# Fitting a nanobody to a DNA repair methyltransferase

The site poses a problem of mixed chemistry. Oily side chains lie beside acidic and basic ones, on a surface made partly of helices and partly of loops. A binder has to cover the nonpolar patches while leaving every polar group with a partner or with access to water. The target is the methylated-DNA-protein-cysteine methyltransferase of Geomicrobium, possibly one domain of it.

Target sequence: MSNFYEEVYALTKQIPPGSVATYGLIARWLGNPRGARAVGWALQRTPHGARIPAHRVVRRDGTLAADHVFGGSDIQKELLENEGVPFTGNDRIDMNKAVWSGPVTDRFDA

Starting nanobody: EVQLVESGGGVVQPGGSLRLSCVASRITRPLLIVAWYRQTPGNQRDWLATILLPGVTWYADSVKGRFTVSRDNAKNTVYLQMNSLRPEDTALYYCRDQNPDYWGQGTLVTVSS

The predicted pose of the binder on its target:
Amino acid sequence: MSNFYEEVYALTKQIPPGSVATYGLIARWLGNPRGARAVGWALQRTPHGARIPAHRVVRRDGTLAADHVFGGSDIQKELLENEGVPFTGNDRIDMNKAVWSGPVTDRFDA
Amino acid sequence: EVQLVESGGGVVQPGGSLRLSCVASRITRPLLIVAWYRQTPGNQRDWLATILLPGVTWYADSVKGRFTVSRDNAKNTVYLQMNSLRPEDTALYYCRDQNPDYWGQGTLVTVSS
């Protein structure tokens, strides 16, 4: 498994429930701005035992991609709705509200 | 196991500057996601800034424009440049490696006249 795949998984883990990122955004933040397809390939290979929220990585236009790794667009939608991700209707995510602003983690107490 | 050591804390007057360092050791690859936090007694740790390996950064509104995070990957070191310091910046400052998730022990910054 390449370093890029591990970087995709590490960054994807940081996406909180209620937010999404696009394949292109993940690629750009990892220094590979033309690598959206490679992000998709990495997420398809997410190990089943890993806790990688691949369902939170979505298409730029807010439509759910047919090629996501968790068993179909209906399942991805249900997961995202259960996490509070807003939709504008017709299975389209409200990207103006839902897009993750980056790894700006919440406060922690030791 | 990754170890993180913060340094550069100390006492500074309001309006002053400090540069904190976070040195990583026992690593097999550069750290992908490094963040700075600070904590006052009795409160949760507050997020300040995050930097990714390629250099992309994010800042909390409370420090944007005053603090700059940077990194020197050859030295496995992440810096926090703190300018225009205020008494409310007094805190214990931590760096965090968010993959797999390690914290340093912290360095104390005191801003007082």

All structures and binding outcomes here come from computer prediction, not from laboratory measurement. Residues are numbered sequentially along each chain, without an antibody numbering scheme. Every mutation is in the binder, and each variant is built on the best design so far and compared with it.

## 1. What does Leu32Gln/Ile33Tyr do in CDR1?

The variant underperforms the starting design in silico by a wide margin and is dropped. Binder Leu32 normally rests against the target's Glu7 and Leu30, and Ile33 against its Leu11, Gln14 and Pro103. A polar amide and a bulky ring may suit this partly oily surface poorly, but the variant has no reliable docked structure to check.

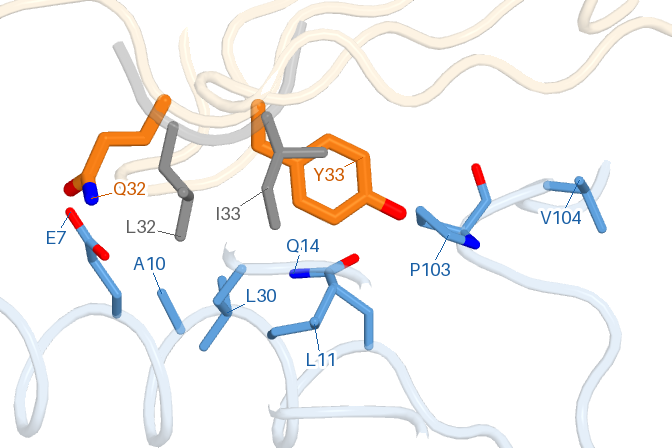
Leu32Gln/Ile33Tyr laid onto the earlier pose near target Glu7, Leu11, Gln14 and Leu30, with old side chains gray, new ones orange and target residues blue. These views use one predicted model apiece and draw its polar contacts as dashes; the discussion ignores those that don't recur across predictions.

## 2. How does CDR2 respond to Pro54His/Trp58Val?

By the score, the result is far inferior, and its placement on the target is uncertain. In the starting design, Pro54 touches target Leu30 and Gly31. Trp58 spans target Trp29, Gly102, Pro103 and Val104 and hydrogen-bonds to the backbone of Ser101. Valine has neither that reach nor a side-chain donor, a likely cost, although His54 may contribute.

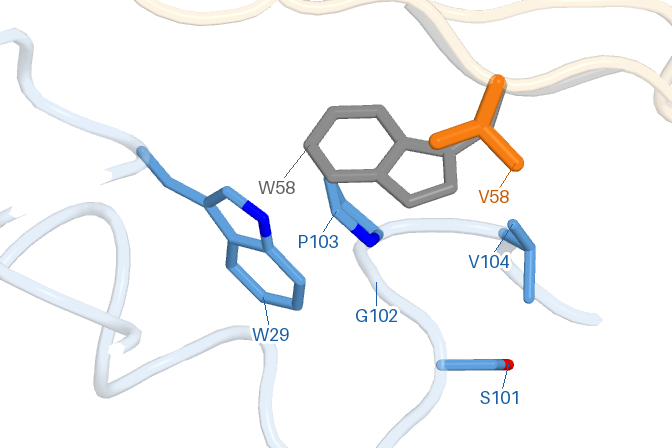
Trp58Val laid onto the earlier pose, with target Trp29 and Ser101 through Val104.

## 3. What comes of Leu52Gly/Trp58Ile, also in CDR2?

This pair underperforms heavily in silico, so the starting design stays. No dependable pose emerges. Binder Leu52 and Trp58 both lean on target Trp29, and shrinking them together probably leaves much of that ring uncovered.

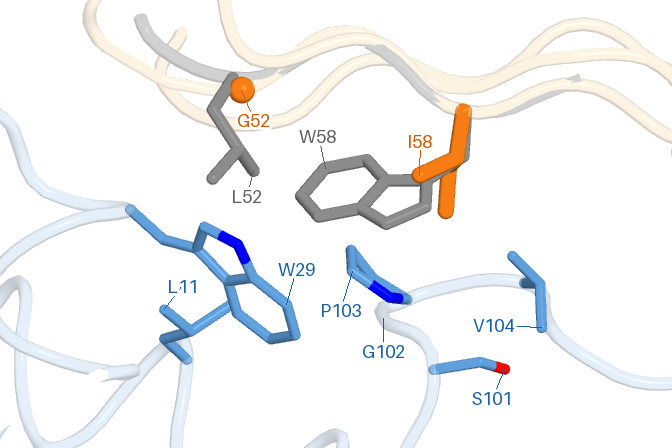
Leu52Gly/Trp58Ile laid onto the earlier pose, with target Leu11, Trp29 and Ser101 through Val104.

## 4. What happens when Pro54Lys/Asn99Asp adds two charges?

The variant outperforms the starting design in silico and becomes the best design so far. In CDR2, Lys54 keeps proline's contacts with target Leu30 and Gly31 and adds a salt bridge to Glu7. In CDR3, Asp99 stays against target Ala10 and pairs with Lys13. Binder Arg29 loses its bridge to target Glu6, but the two new charge pairs plausibly outweigh that. This variant alone cannot divide the credit.

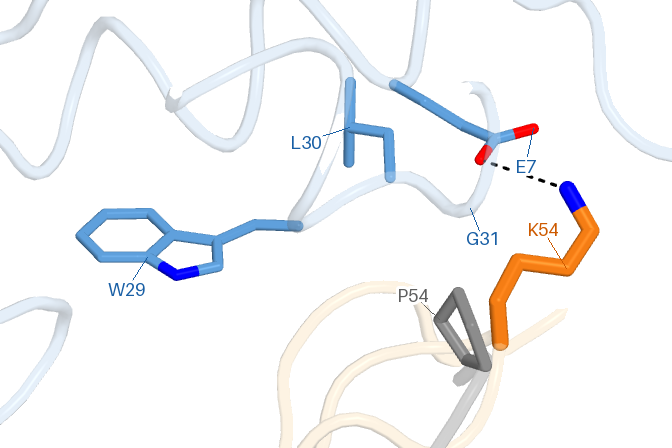
Pro54Lys beside target Glu7, Trp29, Leu30 and Gly31.

## 5. How does Lys54Arg/Gln98Asp fare across CDR2 and CDR3?

It is greatly inferior by the score and is set aside. Arg54 still bridges to target Glu7 and touches Leu30, though no longer Gly31. Gln98 had hydrogen-bonded to target Gln14 through both backbone and side chain, whereas the shorter Asp98 only grazes it. Neighboring binder Asp99 also loses target Ala10 and Lys13, suggesting that adjacent negative charges unsettle the loop.

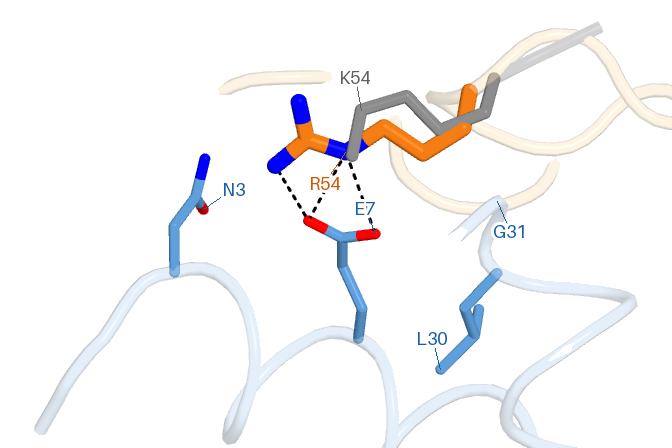
Lys54Arg with target Asn3, Glu7, Leu30 and Gly31.

## 6. What does a ring do in CDR3, as Gln98His?

The variant underperforms in silico, and glutamine stays. Histidine preserves both hydrogen bonds to target Gln14 and even adds packing against it, so the contacts do not explain the decline.

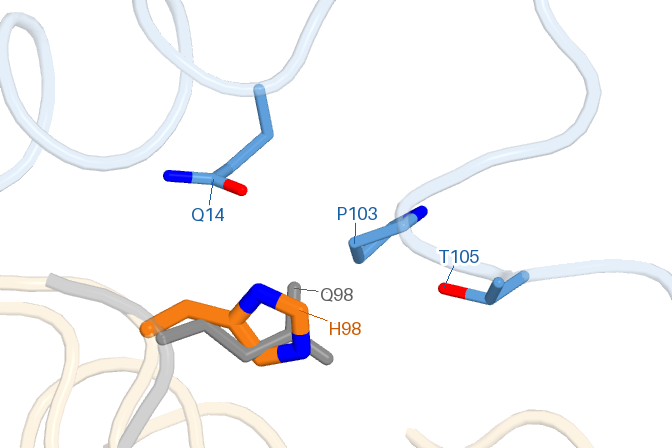
Gln98His with target Gln14, Pro103 and Thr105.

## 7. Where does Leu52Asn/Lys54Arg leave CDR2?

It leaves the variant far inferior by the score. Asn52 trades packing on target Trp29 for a hydrogen bond to that residue's backbone, while Arg54 again holds Glu7 and lets go of Gly31. Losing nonpolar cover may cost more than the new bond returns. Arg54 appears in two poor variants, however, and could share the blame. Neither mutation is kept.

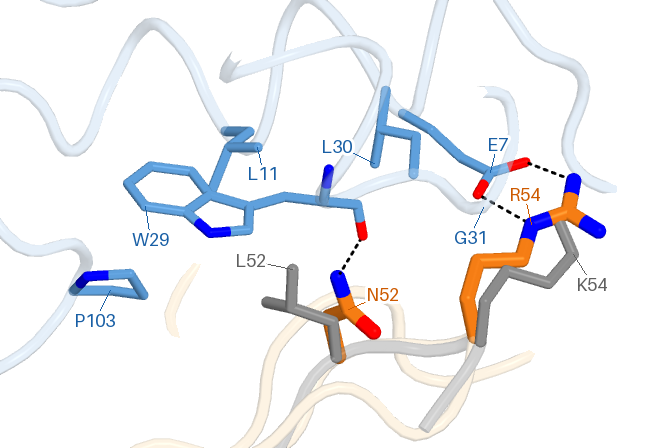
Leu52Asn/Lys54Arg with target Glu7, Leu11, Trp29 and Leu30.

## 8. What is the effect of Asp101Gly in CDR3?

The variant is superior by the score, and Gly101 is carried forward. Neither residue makes lasting contact with the target, so the effect is presumably indirect. Binder Leu32 gains target Glu6 and framework Tyr37 gains target Asp106, while Gln98 loses its side-chain hydrogen bond to target Gln14. Glycine may let the loop settle differently, or removing a negative charge may help against an acidic surface.

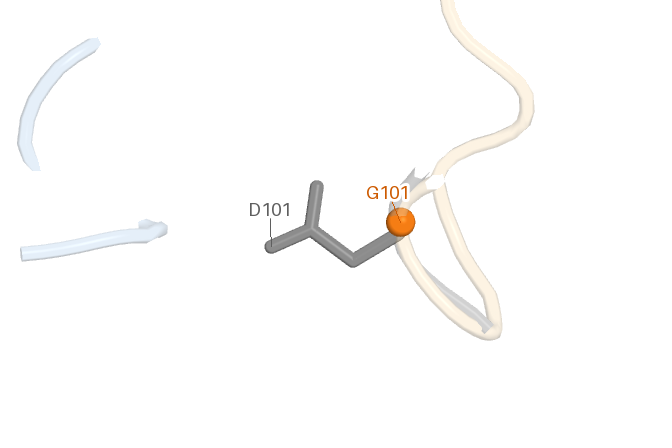
Asp101Gly, with no target residue close enough to be drawn.

## 9. How does Leu53Gly/Val56Ile play out in CDR2?

In silico, it underperforms the best design so far and is discarded. Ile56 lies against target Trp29 just as valine does, but Gly53 gives up leucine's contact with target Glu7. Binder Leu32 also slips off target Glu6 and Ala10. The missing leucine is the likelier cause, though the two mutations are not separated.

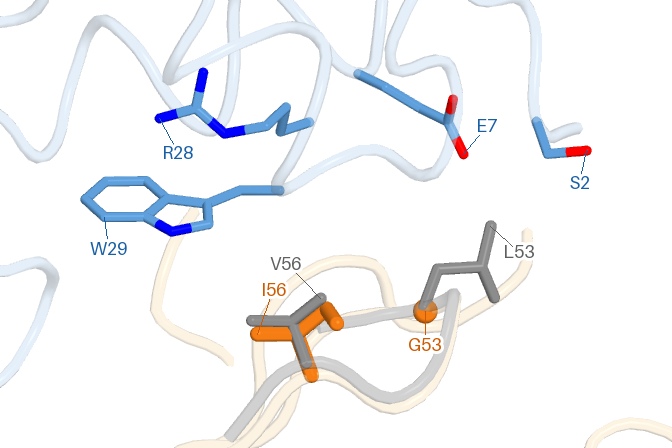
Leu53Gly/Val56Ile with target Ser2, Glu7, Arg28 and Trp29.

## 10. What follows from Leu52Val/Lys54Leu in the same loop?

A much inferior variant follows, judging by the score. Leu52 reaches target Leu11 and Trp29, whereas the shorter Val52 only brushes Trp29 and Leu30. Leu54 touches target Gly31 but loses lysine's contacts with Glu7 and Leu30. Both new residues are hydrophobic, which suggests that oiliness is little use without the right reach. Neither is retained.

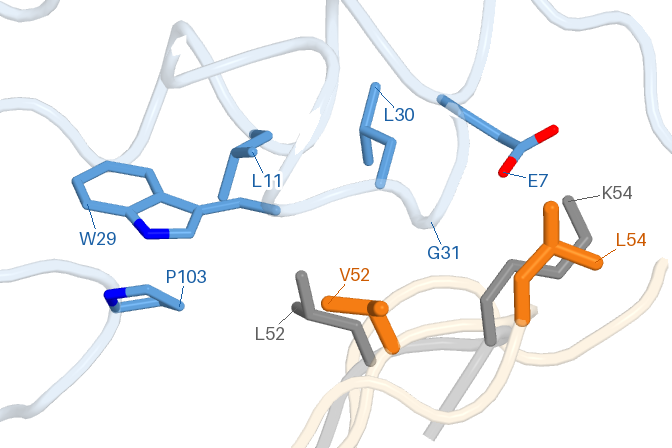
Leu52Val/Lys54Leu with target Glu7, Leu11, Trp29, Leu30 and Gly31.

## 11. What if Asp99Asn restores the original CDR3 residue?

The variant underperforms sharply in silico, so aspartate stays. Asparagine is nearly the same shape and still touches target Ala10, but it cannot form the salt bridge to Lys13. Binder Lys54 loses its bridge to target Glu7 as well. This single mutation points to the charge at position 99 as important, perhaps for seating the wider interface.

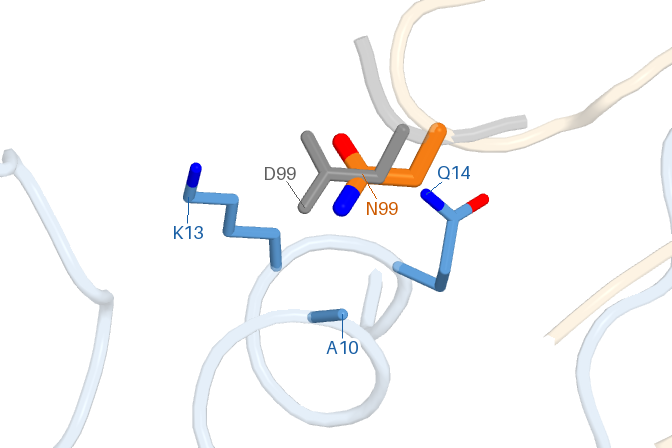
Asp99Asn with target Ala10, Lys13 and Gln14.

## 12. How do the similar side chains of Ile33Leu/Trp58Phe compare?

The pair is far inferior by the score and is not adopted. In CDR1, Leu33 touches the same target residues as isoleucine: Ala10, Leu11 and Gln14. In CDR2, Phe58 keeps target Trp29, Gly102 and Pro103 but misses Val104. Lacking the indole NH, it also loses the bond to the target's Ser101 backbone. These losses implicate position 58, without clearing Leu33.

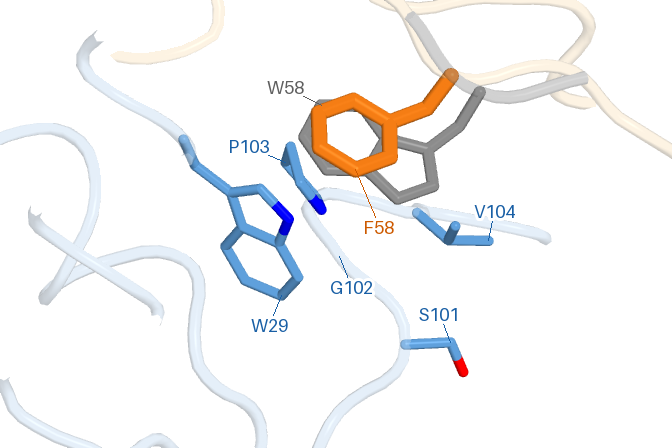
Trp58Phe with target Trp29 and Ser101 through Val104.

## 13. What does Thr50Ser/Gln98Asp do to CDR2 and CDR3?

It underperforms severely in silico and is dropped, with no trustworthy pose to inspect. Thr50 both nestles against target Pro103 and hydrogen-bonds to its backbone; serine retains the hydroxyl but lacks the methyl. Gln98 hardly meets target Gln14 at this stage, but Asp98 again puts a negative charge beside binder Asp99. Either mutation could be responsible.

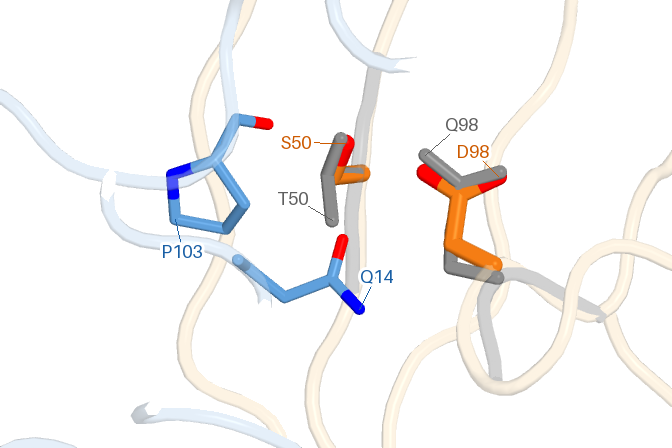
Thr50Ser/Gln98Asp laid onto the earlier pose, with target Gln14 and Pro103.

## 14. What difference does one carbon make in Ile33Val?

The variant is inferior by the score, and isoleucine remains in CDR1. Valine still touches target Ala10 but no longer reaches Leu11 or Gln14. The extra carbon seems to be what spans this stretch of helix.

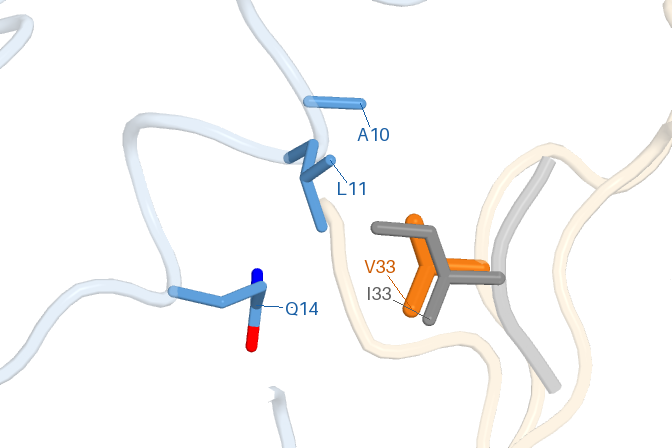
Ile33Val with target Ala10, Leu11 and Gln14.

## 15. What do the hydroxyls of Lys54Ser/Val56Thr bring to CDR2?

This variant outperforms the best design so far in silico and takes its place. Ser54 gives up the salt bridge to target Glu7, keeps touching Leu30 and hydrogen-bonds to the backbone of Trp29. Thr56 bonds to that backbone too, while preserving valine's packing on Trp29. Unlike Asn52 earlier, these residues add polar bonds without giving up that packing, which may explain their joint gain.

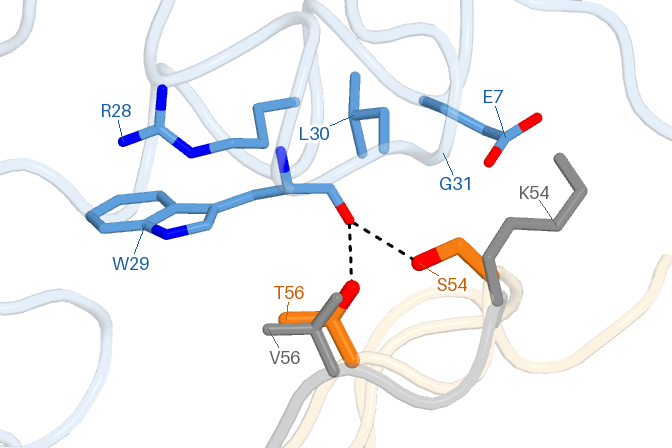
Lys54Ser/Val56Thr with target Glu7, Arg28, Trp29, Leu30 and Gly31.

## 16. How does Pro30Ser/Leu52Phe fare across CDR1 and CDR2?

By the score it is far inferior, so both mutations are dropped. Before the change, Pro30 touches target Ser2, and Leu52 fits against target Leu11 and Trp29. A phenyl ring may be too bulky there, but the variant's position is too uncertain to confirm a clash.

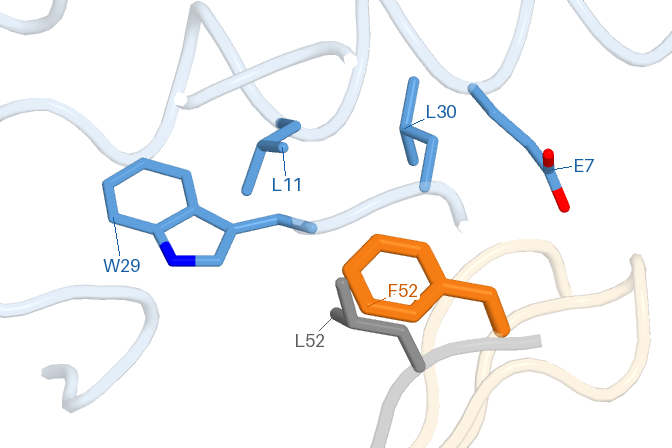
Leu52Phe with target Glu7, Leu11, Trp29 and Leu30.

## 17. And what of Pro30Ser/Leu53Ile in those loops?

The two designs are about level in silico, and the best design so far stands. Ser30 only skims target Met1 and Ser2, while Ile53 takes over leucine's contact with target Glu7. Since Ser30 is tolerated here, Phe52 is the probable culprit in the previous variant.

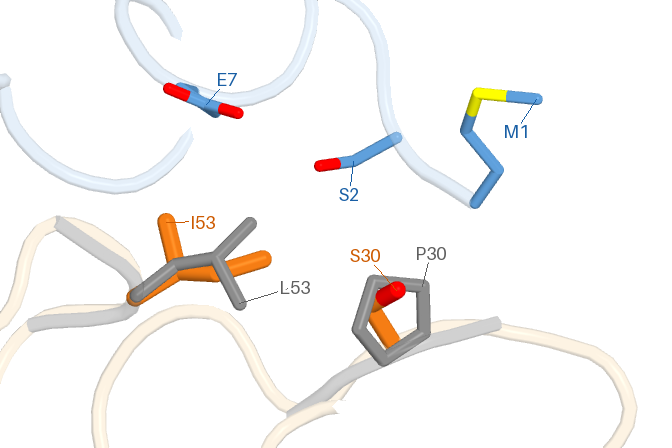
Pro30Ser/Leu53Ile with target Met1, Ser2 and Glu7.

## 18. What does Asp99Asn do now that the binder carries Ser54?

It is inferior by the score, though less drastically than before, and Asp99 is kept. Asn99 holds on to target Ala10 but loses both packing and the salt bridge with Lys13. The charge pair thus appears useful in both backgrounds.

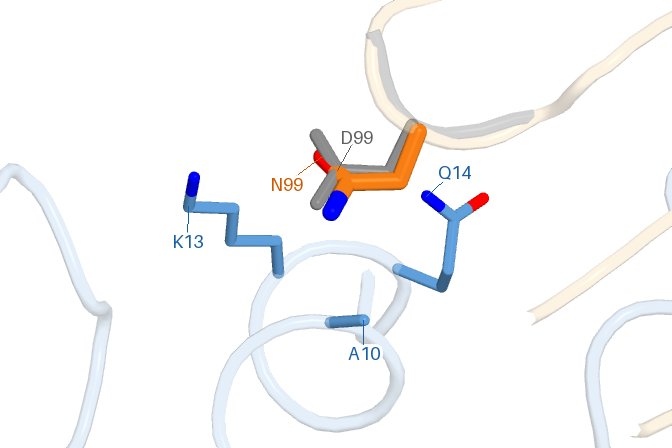
Asp99Asn with target Ala10, Lys13 and Gln14.

## What this target asks of a binder

The best design overall is variant 15, which differs from the start by Pro54Ser/Val56Thr/Asn99Asp/Asp101Gly. It outperforms the starting design by a wide margin in silico, and its interface is predicted with confidence.

Final nanobody: EVQLVESGGGVVQPGGSLRLSCVASRITRPLLIVAWYRQTPGNQRDWLATILLSGTTWYADSVKGRFTVSRDNAKNTVYLQMNSLRPEDTALYYCRDQDPGYWGQGTLVTVSS

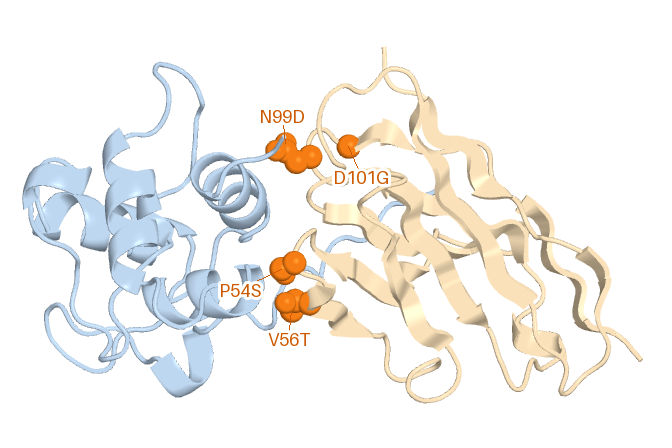
The whole final complex, with the target pale blue, the binder pale orange and the side chains that differ from the start as orange spheres.

The predictions favor closely fitted nonpolar side chains at the center: binder Ile33 against target Ala10, Leu11 and Gln14, Leu52 against target Leu11 and Trp29, and Trp58 between target Trp29 and the Ser101 to Val104 loop. Binder Leu32 and either leucine or isoleucine at 53 flank these, beside target Glu7. Framework Tyr37, Trp47 and Trp103, never mutated here, cover target Val104 and Phe108.

Around that core, the predictions favor small hydroxyl residues that both pack and bond to the target's backbone: Thr50 at target Pro103, and Ser54 with Thr56 at target Trp29. In CDR3 they favor Gln98 at target Gln14, a negative charge at 99 facing target Lys13, and glycine over aspartate at 101.

They argue against shortening Ile33 or neutralizing Asp99. On evidence from paired mutations, they also discourage replacing Trp58, changing the size or polarity of Leu52, stripping the side chain from 53, and placing arginine at 54 or aspartate at 98.